The target is methylated-DNA--protein-cysteine methyltransferase from an unclassified Hydrogenobaculum.

Target sequence: MKNDKIFYIKPFISDEKEHIPKDIKDIFDIYFIEKKDIENKDIENKDIFYIPDRYKDIYMYLKNHITFGNVVSYKELGAKLNLHQRTIATAMKSNPLPIFIPCHRVVFSGFYKDKNYIGGYNAGVDVKVFLLKHESVL

Starting binder sequence: MSNFRKLSQSQIKQLLERLLKKFGVKIPKNVDEYAKEVAYRQNQGEDVIDLLVEAFLKIEKEQQ

Computed backbone of the complex, before any changes:
């Protein structure tokens, strides 16, 4: 007796590509595609998006008050938080969560008159210029 | 902790291609070489999102 088995086509796993972790994908899509800031409600894995205790007041102020398309100077931020500009600059260099903590929005005071006063950035000034152009600041 | 989660070269390539497509930049034949460099530097402690933008800008500049 022959077992006539219906030929079935296994669903192809269309590609074996690795899934991008949701936390990274969310930052990428919300910021680059939707042109919005990432809010706490958008984050499922809050352990990864933890604001570090070192410089926390600076990072929280940036995240909460300097929103998409806006900038602040090192001088203004220092004055607001009663900190030296040097402390602000060090905190920007130490930022462990670029984009989520928007240190690219911190510029020199001269920026308001001359867009060349953009300031530094860990990944280079060209990256900072790109991010600010994306946000229509430049 | 300077990065969220370390991504594989394949995951980095996918994000780089999404960025290139979003901004209308042609995906180069050597896109895998860019993804490999991003993966290497990520493993040295650099932030993967910053590295993706850097790679995008290098690709864009080379097509001018």
């Amino acid at each position: 007796m022959k077992n006539d088995k219906i030929f079935y086509i296994k669903p192809f796993i269309s590609d074996e590509k690795e899934h991008i972790p949701k936390d990274i994908k969310d930052i990428f899509d919300i910021y680059f595609i939707e042109k919005k800031d990432i809010e706490n409600k958008d984050i499922e894995n809050k352990d990864i998006f933890y604001i570090p205790d070192r410089y926390k007041d600076i990072y929280m102020y940036l995240k909460n008050h300097i929103t998409f398309g806006n900038v602040v100077s090192y001088k203004e931020l220092g004055a607001k938080l009663n900190l030296h500009q040097r402390t602000i600059a060090t905190a920007m260099k130490s930022n462990p969560l670029p984009i989520f903590i928007p240190c690219h929005r911190v510029v020199f005071s001269g920026f308001y008159k001359d867009k060349n006063y953009i300031g530094g950035y860990n990944a280079g000034v060209d990256v900072k210029v790109f991010l600010l152009k994306h946000e229509s600041v430049l | 902790m300077s990065n969220f989660r370390k991504l594989s070269q394949s995951q980095i390539k996918q994000l780089l291609e999404r960025l290139l497509k979003k901004f209308g930049v042609k995906i180069p034949k050597n896109v895998d070489e860019y993804a490999k460099e991003v993966a290497y530097r990520q493993n040295q402690g650099e932030d993967v999102i910053d590295l993706l933008v850097e790679a995008f800008l290098k690709i864009e500049k080379e097509q001018q």

Every structure and outcome described here is a prediction, and none rests on a binding measurement.

The first mutant changes Q to R at position 11, in the binder's first helix, and ranks worse than the starting design, which remains the incumbent. Q11 lies against target E18, H19 and I20 and hydrogen-bonds to the H19 backbone. Arginine exchanges all this for a salt bridge to target D23, apparently a poor trade.

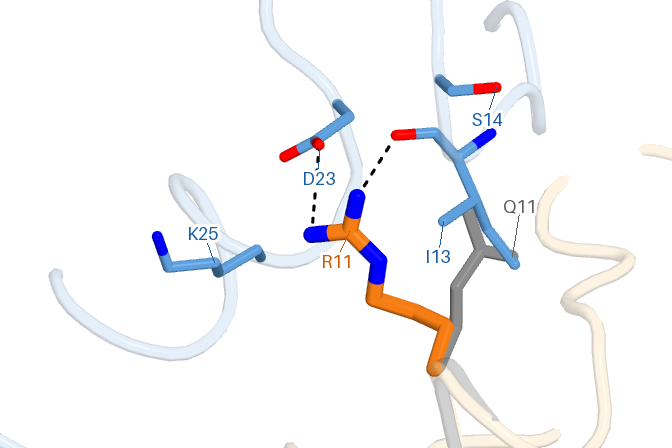
Q to R at position 11 with target I13, S14, D23 and K25, the old binder overlaid on the new pose; close-ups show the old side chain gray, the new one orange and target residues blue. The close-ups each come from a single predicted structure, whose polar contacts are dashed; the text follows the consensus of the predictions, so the two can differ.

F to S at position 56, in the third helix, leaves predicted binding about the same. The ring rests on target F130, whereas serine finds no steady partner. That contact seems dispensable, perhaps because binder F23, V53 and L57 also cover F130. Without a gain, the incumbent stays.

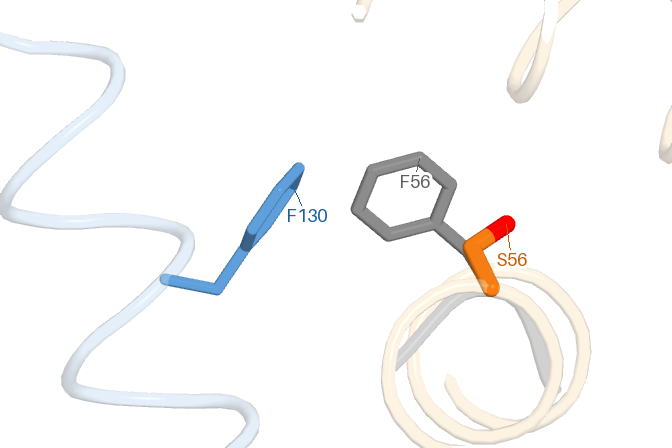
F to S at position 56, beside target F130.

With D to E at position 50, also in the third helix, the ranking holds level and D50 is retained. Both acids touch target P98, Y121 and A123 and hydrogen-bond to Y121, so the site appears to accommodate a carboxylate on a longer arm.

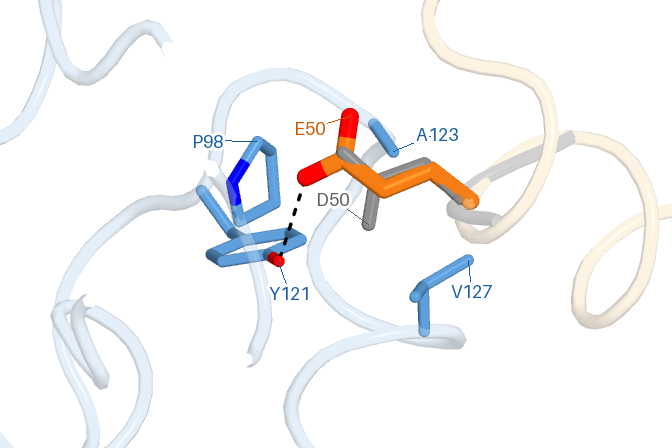
D to E at position 50, with target P98, Y121, A123 and V127.

V to Y at position 53 makes the binder far less likely to bind, by the model, and is dropped. The valine sits on the third helix among target F32, V127 and F130. Tyrosine is probably too bulky for this hydrophobic spot, although the mutant cannot be placed reliably enough to read its contacts.

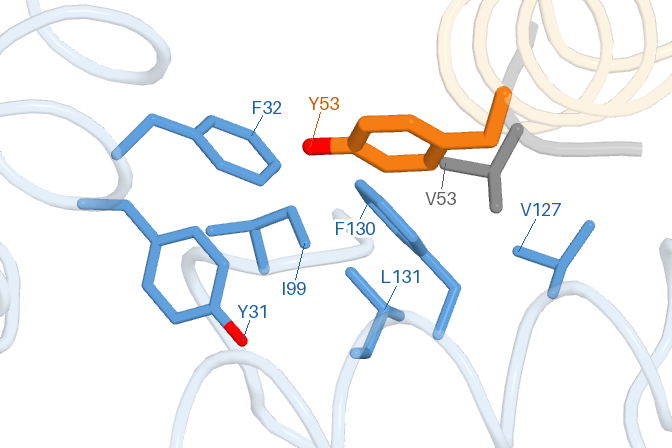
V to Y at position 53, with target F32, I99, V127 and F130.

D to A at position 50 is predicted to impair binding, so the aspartate stays. Alanine only grazes target A123 and V127, giving up the contact with P98 and the hydrogen bond to Y121. Since glutamate preserves both and is tolerated, reaching these partners probably matters more than exact side-chain length.

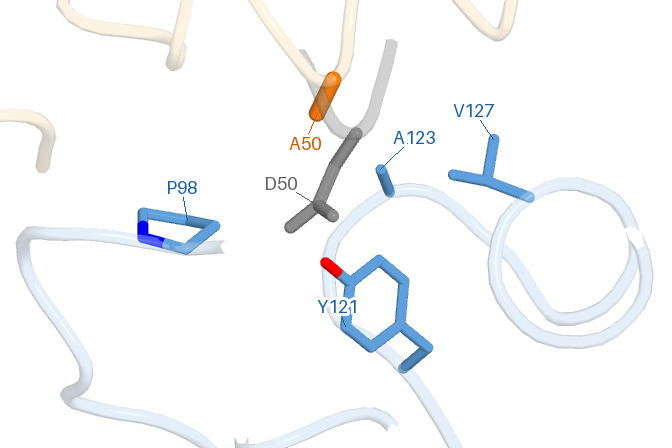
D to A at position 50, with target P98, Y121, A123 and V127.

After K to Y at position 22, in the first helix, the modelled interaction gets weaker, and the substitution is discarded. Tyrosine keeps lysine's contact with target I33 and adds a hydrogen bond to its backbone. Elsewhere, binder V53 loses target F32 while binder F23 gains it. These mixed changes do not clearly explain the decline.

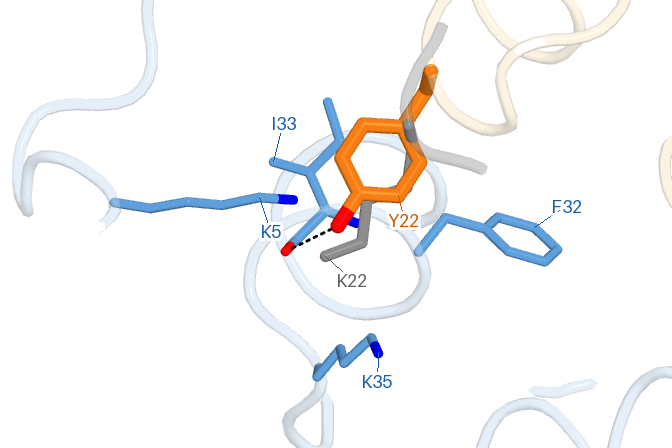
K to Y at position 22, with target K5, F32, I33 and K35.

F to N at position 4, in the binder's N-terminal loop, ranks about level with the incumbent and is not adopted. Phenylalanine nestles against target I24, I27, I48, F49 and L97, while asparagine holds no lasting contact. Binder I49 picks up target I24 and I27, which may offset the loss of the ring.

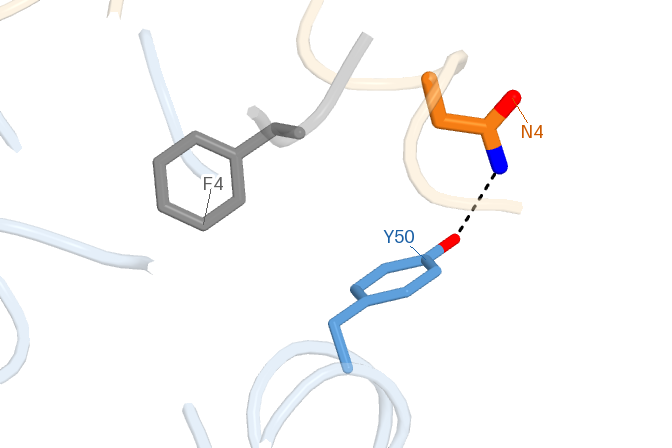
F to N at position 4 with target Y50, the old binder overlaid on the new pose.

Changing Q to M at position 11 makes no appreciable difference to predicted binding, and Q11 remains. Methionine cannot form glutamine's hydrogen bond but still lies along target E18, H19 and I20. Set beside the arginine mutant, this suggests that covering that loop matters more than bonding to it.

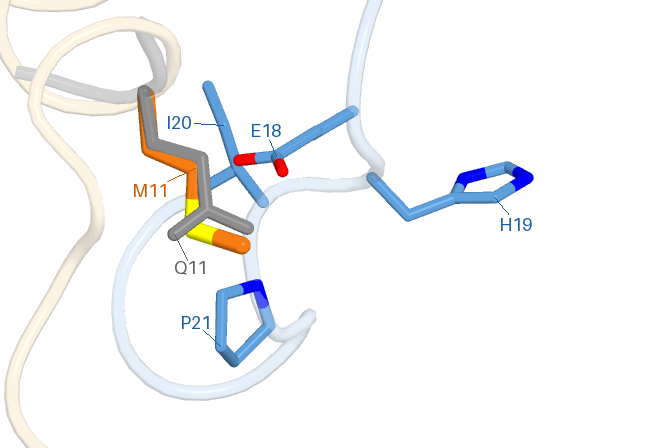
Q to M at position 11, with target E18, H19, I20 and P21.

With E to M at position 54, in the third helix, the modelled interaction gets stronger, and this mutant becomes the incumbent. Glutamate only brushes target A123 and V127, whereas methionine settles against A123. An uncharged side chain plausibly suits this nonpolar edge, though a new salt bridge from binder R5 to target D23 may also contribute.

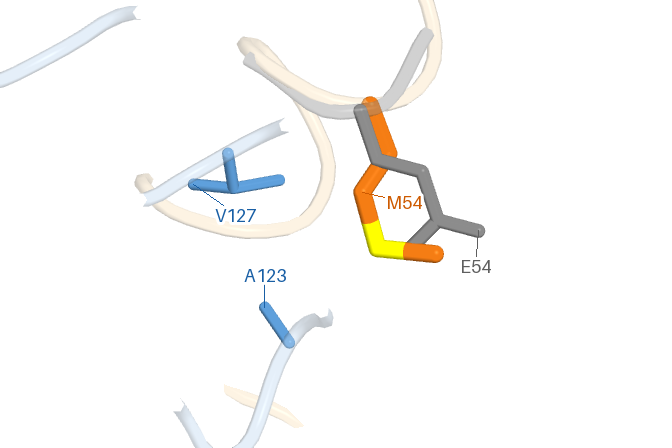
E to M at position 54, with target A123 and V127.

R to Y at position 5, in the N-terminal loop, leaves the ranking essentially unchanged, so R5 is kept. Tyrosine maintains the contact with target P21 and replaces the D23 salt bridge with contacts to target I24, I48 and F49. Hydrophobic burial seems roughly to repay the lost charge pair.

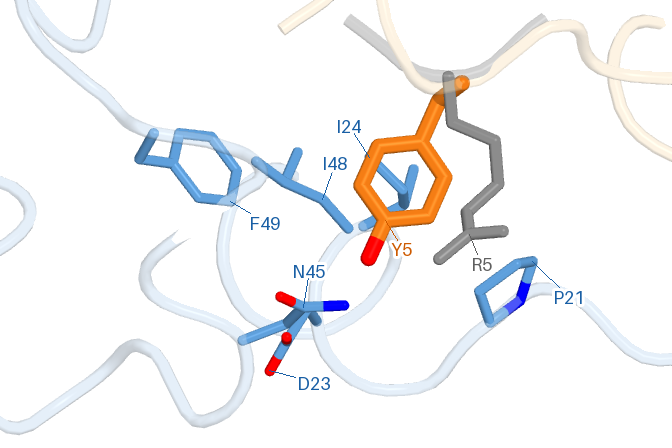
R to Y at position 5, with target P21, D23, I24, I48 and F49.

The mutant carrying F to I at position 23, in the first helix, ranks worse and is set aside. Phenylalanine meets target F130, but isoleucine has no stable contact with the target. Hydrophobicity alone appears insufficient here, as the shorter, branched side chain probably lacks the ring's reach.

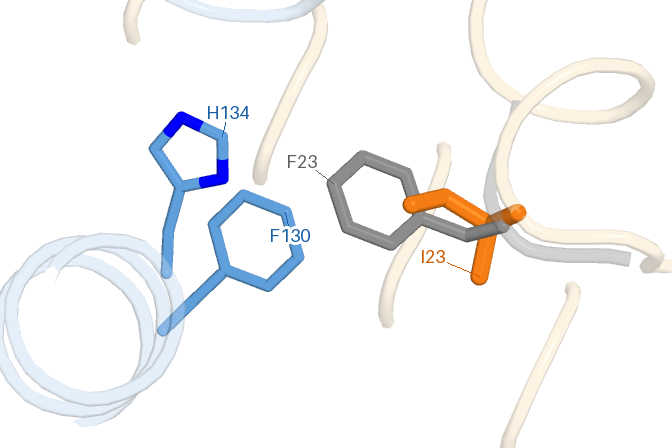
F to I at position 23, with target F130 and H134.

N to K at position 3 leaves the binder about as likely to bind, by the model, and the incumbent stands. Both residues lie against target P96 and L97 and form a backbone-to-backbone hydrogen bond with P96. That bond needs no particular side chain, which may explain this loop position's tolerance.

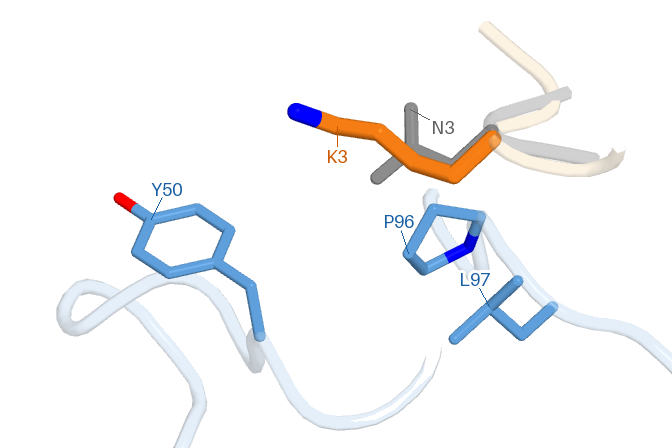
N to K at position 3, with target Y50, P96 and L97.

L to F at position 57, in the third helix, is predicted to impair binding severely and is rejected. Leucine fits against target D126, V127 and F130, while phenylalanine retains only D126. As at position 53, a large, rigid ring seems unable to fit the surface that an aliphatic side chain occupies.

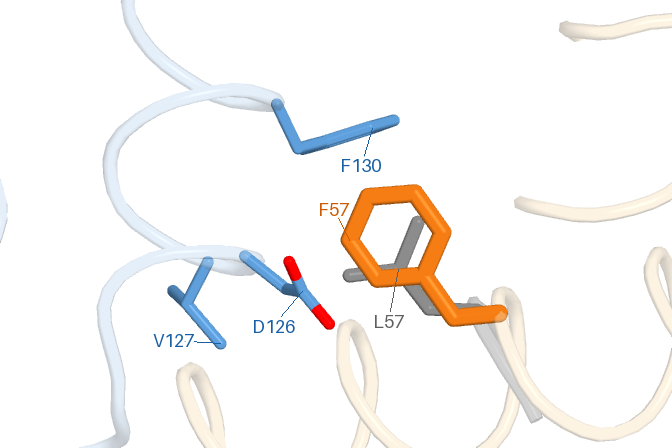
L to F at position 57, with target D126, V127 and F130.

F to Y at position 4 is predicted to improve binding and joins M54 in the incumbent. Tyrosine preserves the ring's contacts with target I24, I27, F49, L97 and P98, adds D23, and hydrogen-bonds to the backbone of P98 and F100. Because removing the ring with asparagine costs little, the benefit probably comes from these bonds, with the ring holding the hydroxyl in place. The gain comes despite binder S8, Q11 and Q14 losing interactions with target E18.

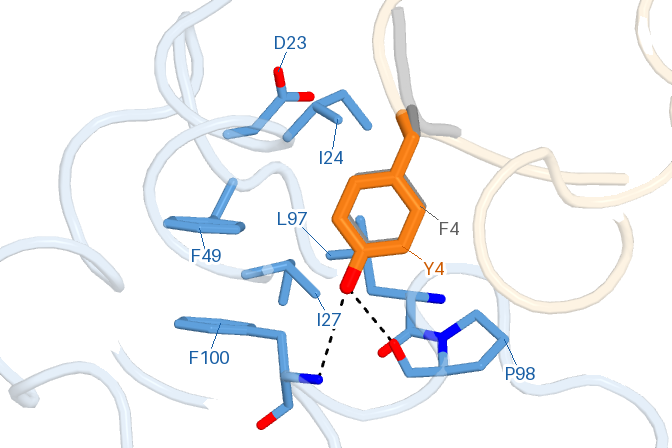
F to Y at position 4, with target I24, I27, F49, L97, P98 and F100.

Y to H at position 4 ranks worse, so Y4 stays. Histidine sustains neither tyrosine's nonpolar contacts nor its hydrogen bonds, and neighbouring binder N3 lets go of target P96. Although also aromatic and able to hydrogen-bond, histidine is probably too short to reach the same backbone groups.

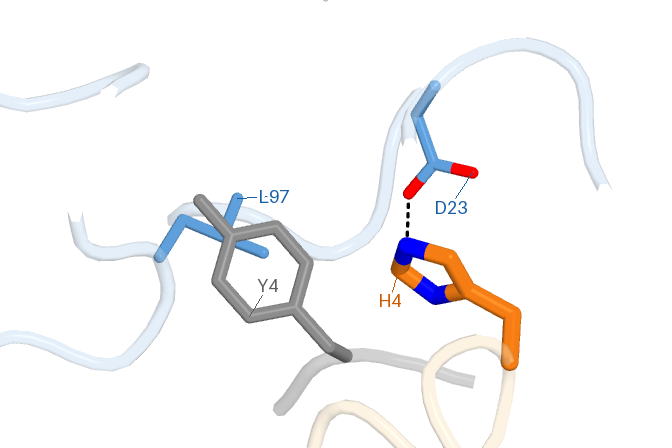
Y to H at position 4 with target D23 and L97, the old binder overlaid on the new pose.

S to Y at position 2 weakens the modelled interaction and is not carried forward. Serine hardly reaches target P96, whereas tyrosine lies against target I27, I48, F49, L97 and P98, with hydrogen bonds to the P96 and P98 backbone. However, binder N3 loses its bonds to target Y50 and P96. The new ring may be competing for a site that the loop already serves through N3 and Y4.

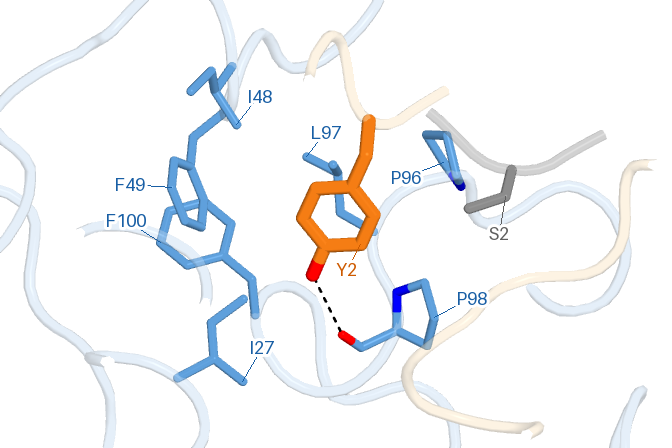
S to Y at position 2 with target I27, I48, F49, P96, L97 and P98, the old binder overlaid on the new pose.

I to F at position 49, in the third helix, makes the binder more likely to bind, by the model, and is adopted. Isoleucine touches target I24, I27, F28 and I99, and phenylalanine keeps these while extending to F32. This broad hydrophobic patch appears to have room for a ring, which probably fills it more completely.

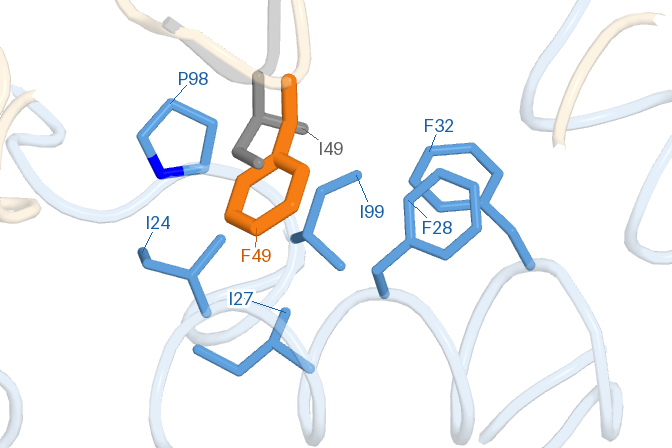
I to F at position 49, with target I24, I27, F28, F32, P98 and I99.

The best design overall combines F to Y at position 4, I to F at position 49 and E to M at position 54. It ranks far better than the start, and its interface is predicted with confidence.

Final binder sequence: MSNYRKLSQSQIKQLLERLLKKFGVKIPKNVDEYAKEVAYRQNQGEDVFDLLVMAFLKIEKEQQ

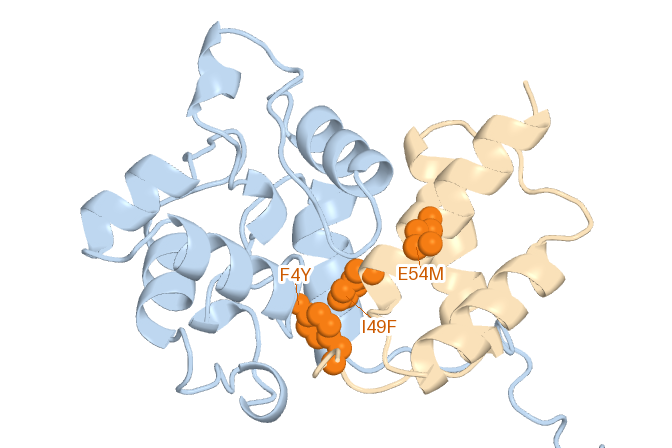
The final complex, with the target pale blue, the binder pale orange and side chains that differ from the start as orange spheres.

The predictions favor a binder that covers this target's hydrophobic surface with side chains of carefully matched size. On the third helix, that means phenylalanine at position 49 for the patch around target F28 and F32, with valine at 53 and leucine at 57 against the target helix bearing F130. Position 50 does well with either acid, bonding to target Y121. Methionine is preferred to glutamate at 54, although its contact with target A123 does not persist in the final model. The N-terminal loop benefits from tyrosine at position 4, which links a nonpolar pocket to the target backbone at P98 and F100. On the first helix, the predictions favor phenylalanine at 23 and glutamine or methionine at 11.

Binder positions 3, 5 and 56 tolerate the substitutions tried. The changes to avoid, by the model, are large rings at 53 and 57, shorter side chains that lose their partners at 23 and 50, arginine at 11, histidine in place of Y4, and tyrosine at 2 or 22, where extra local contacts come with weaker predicted binding.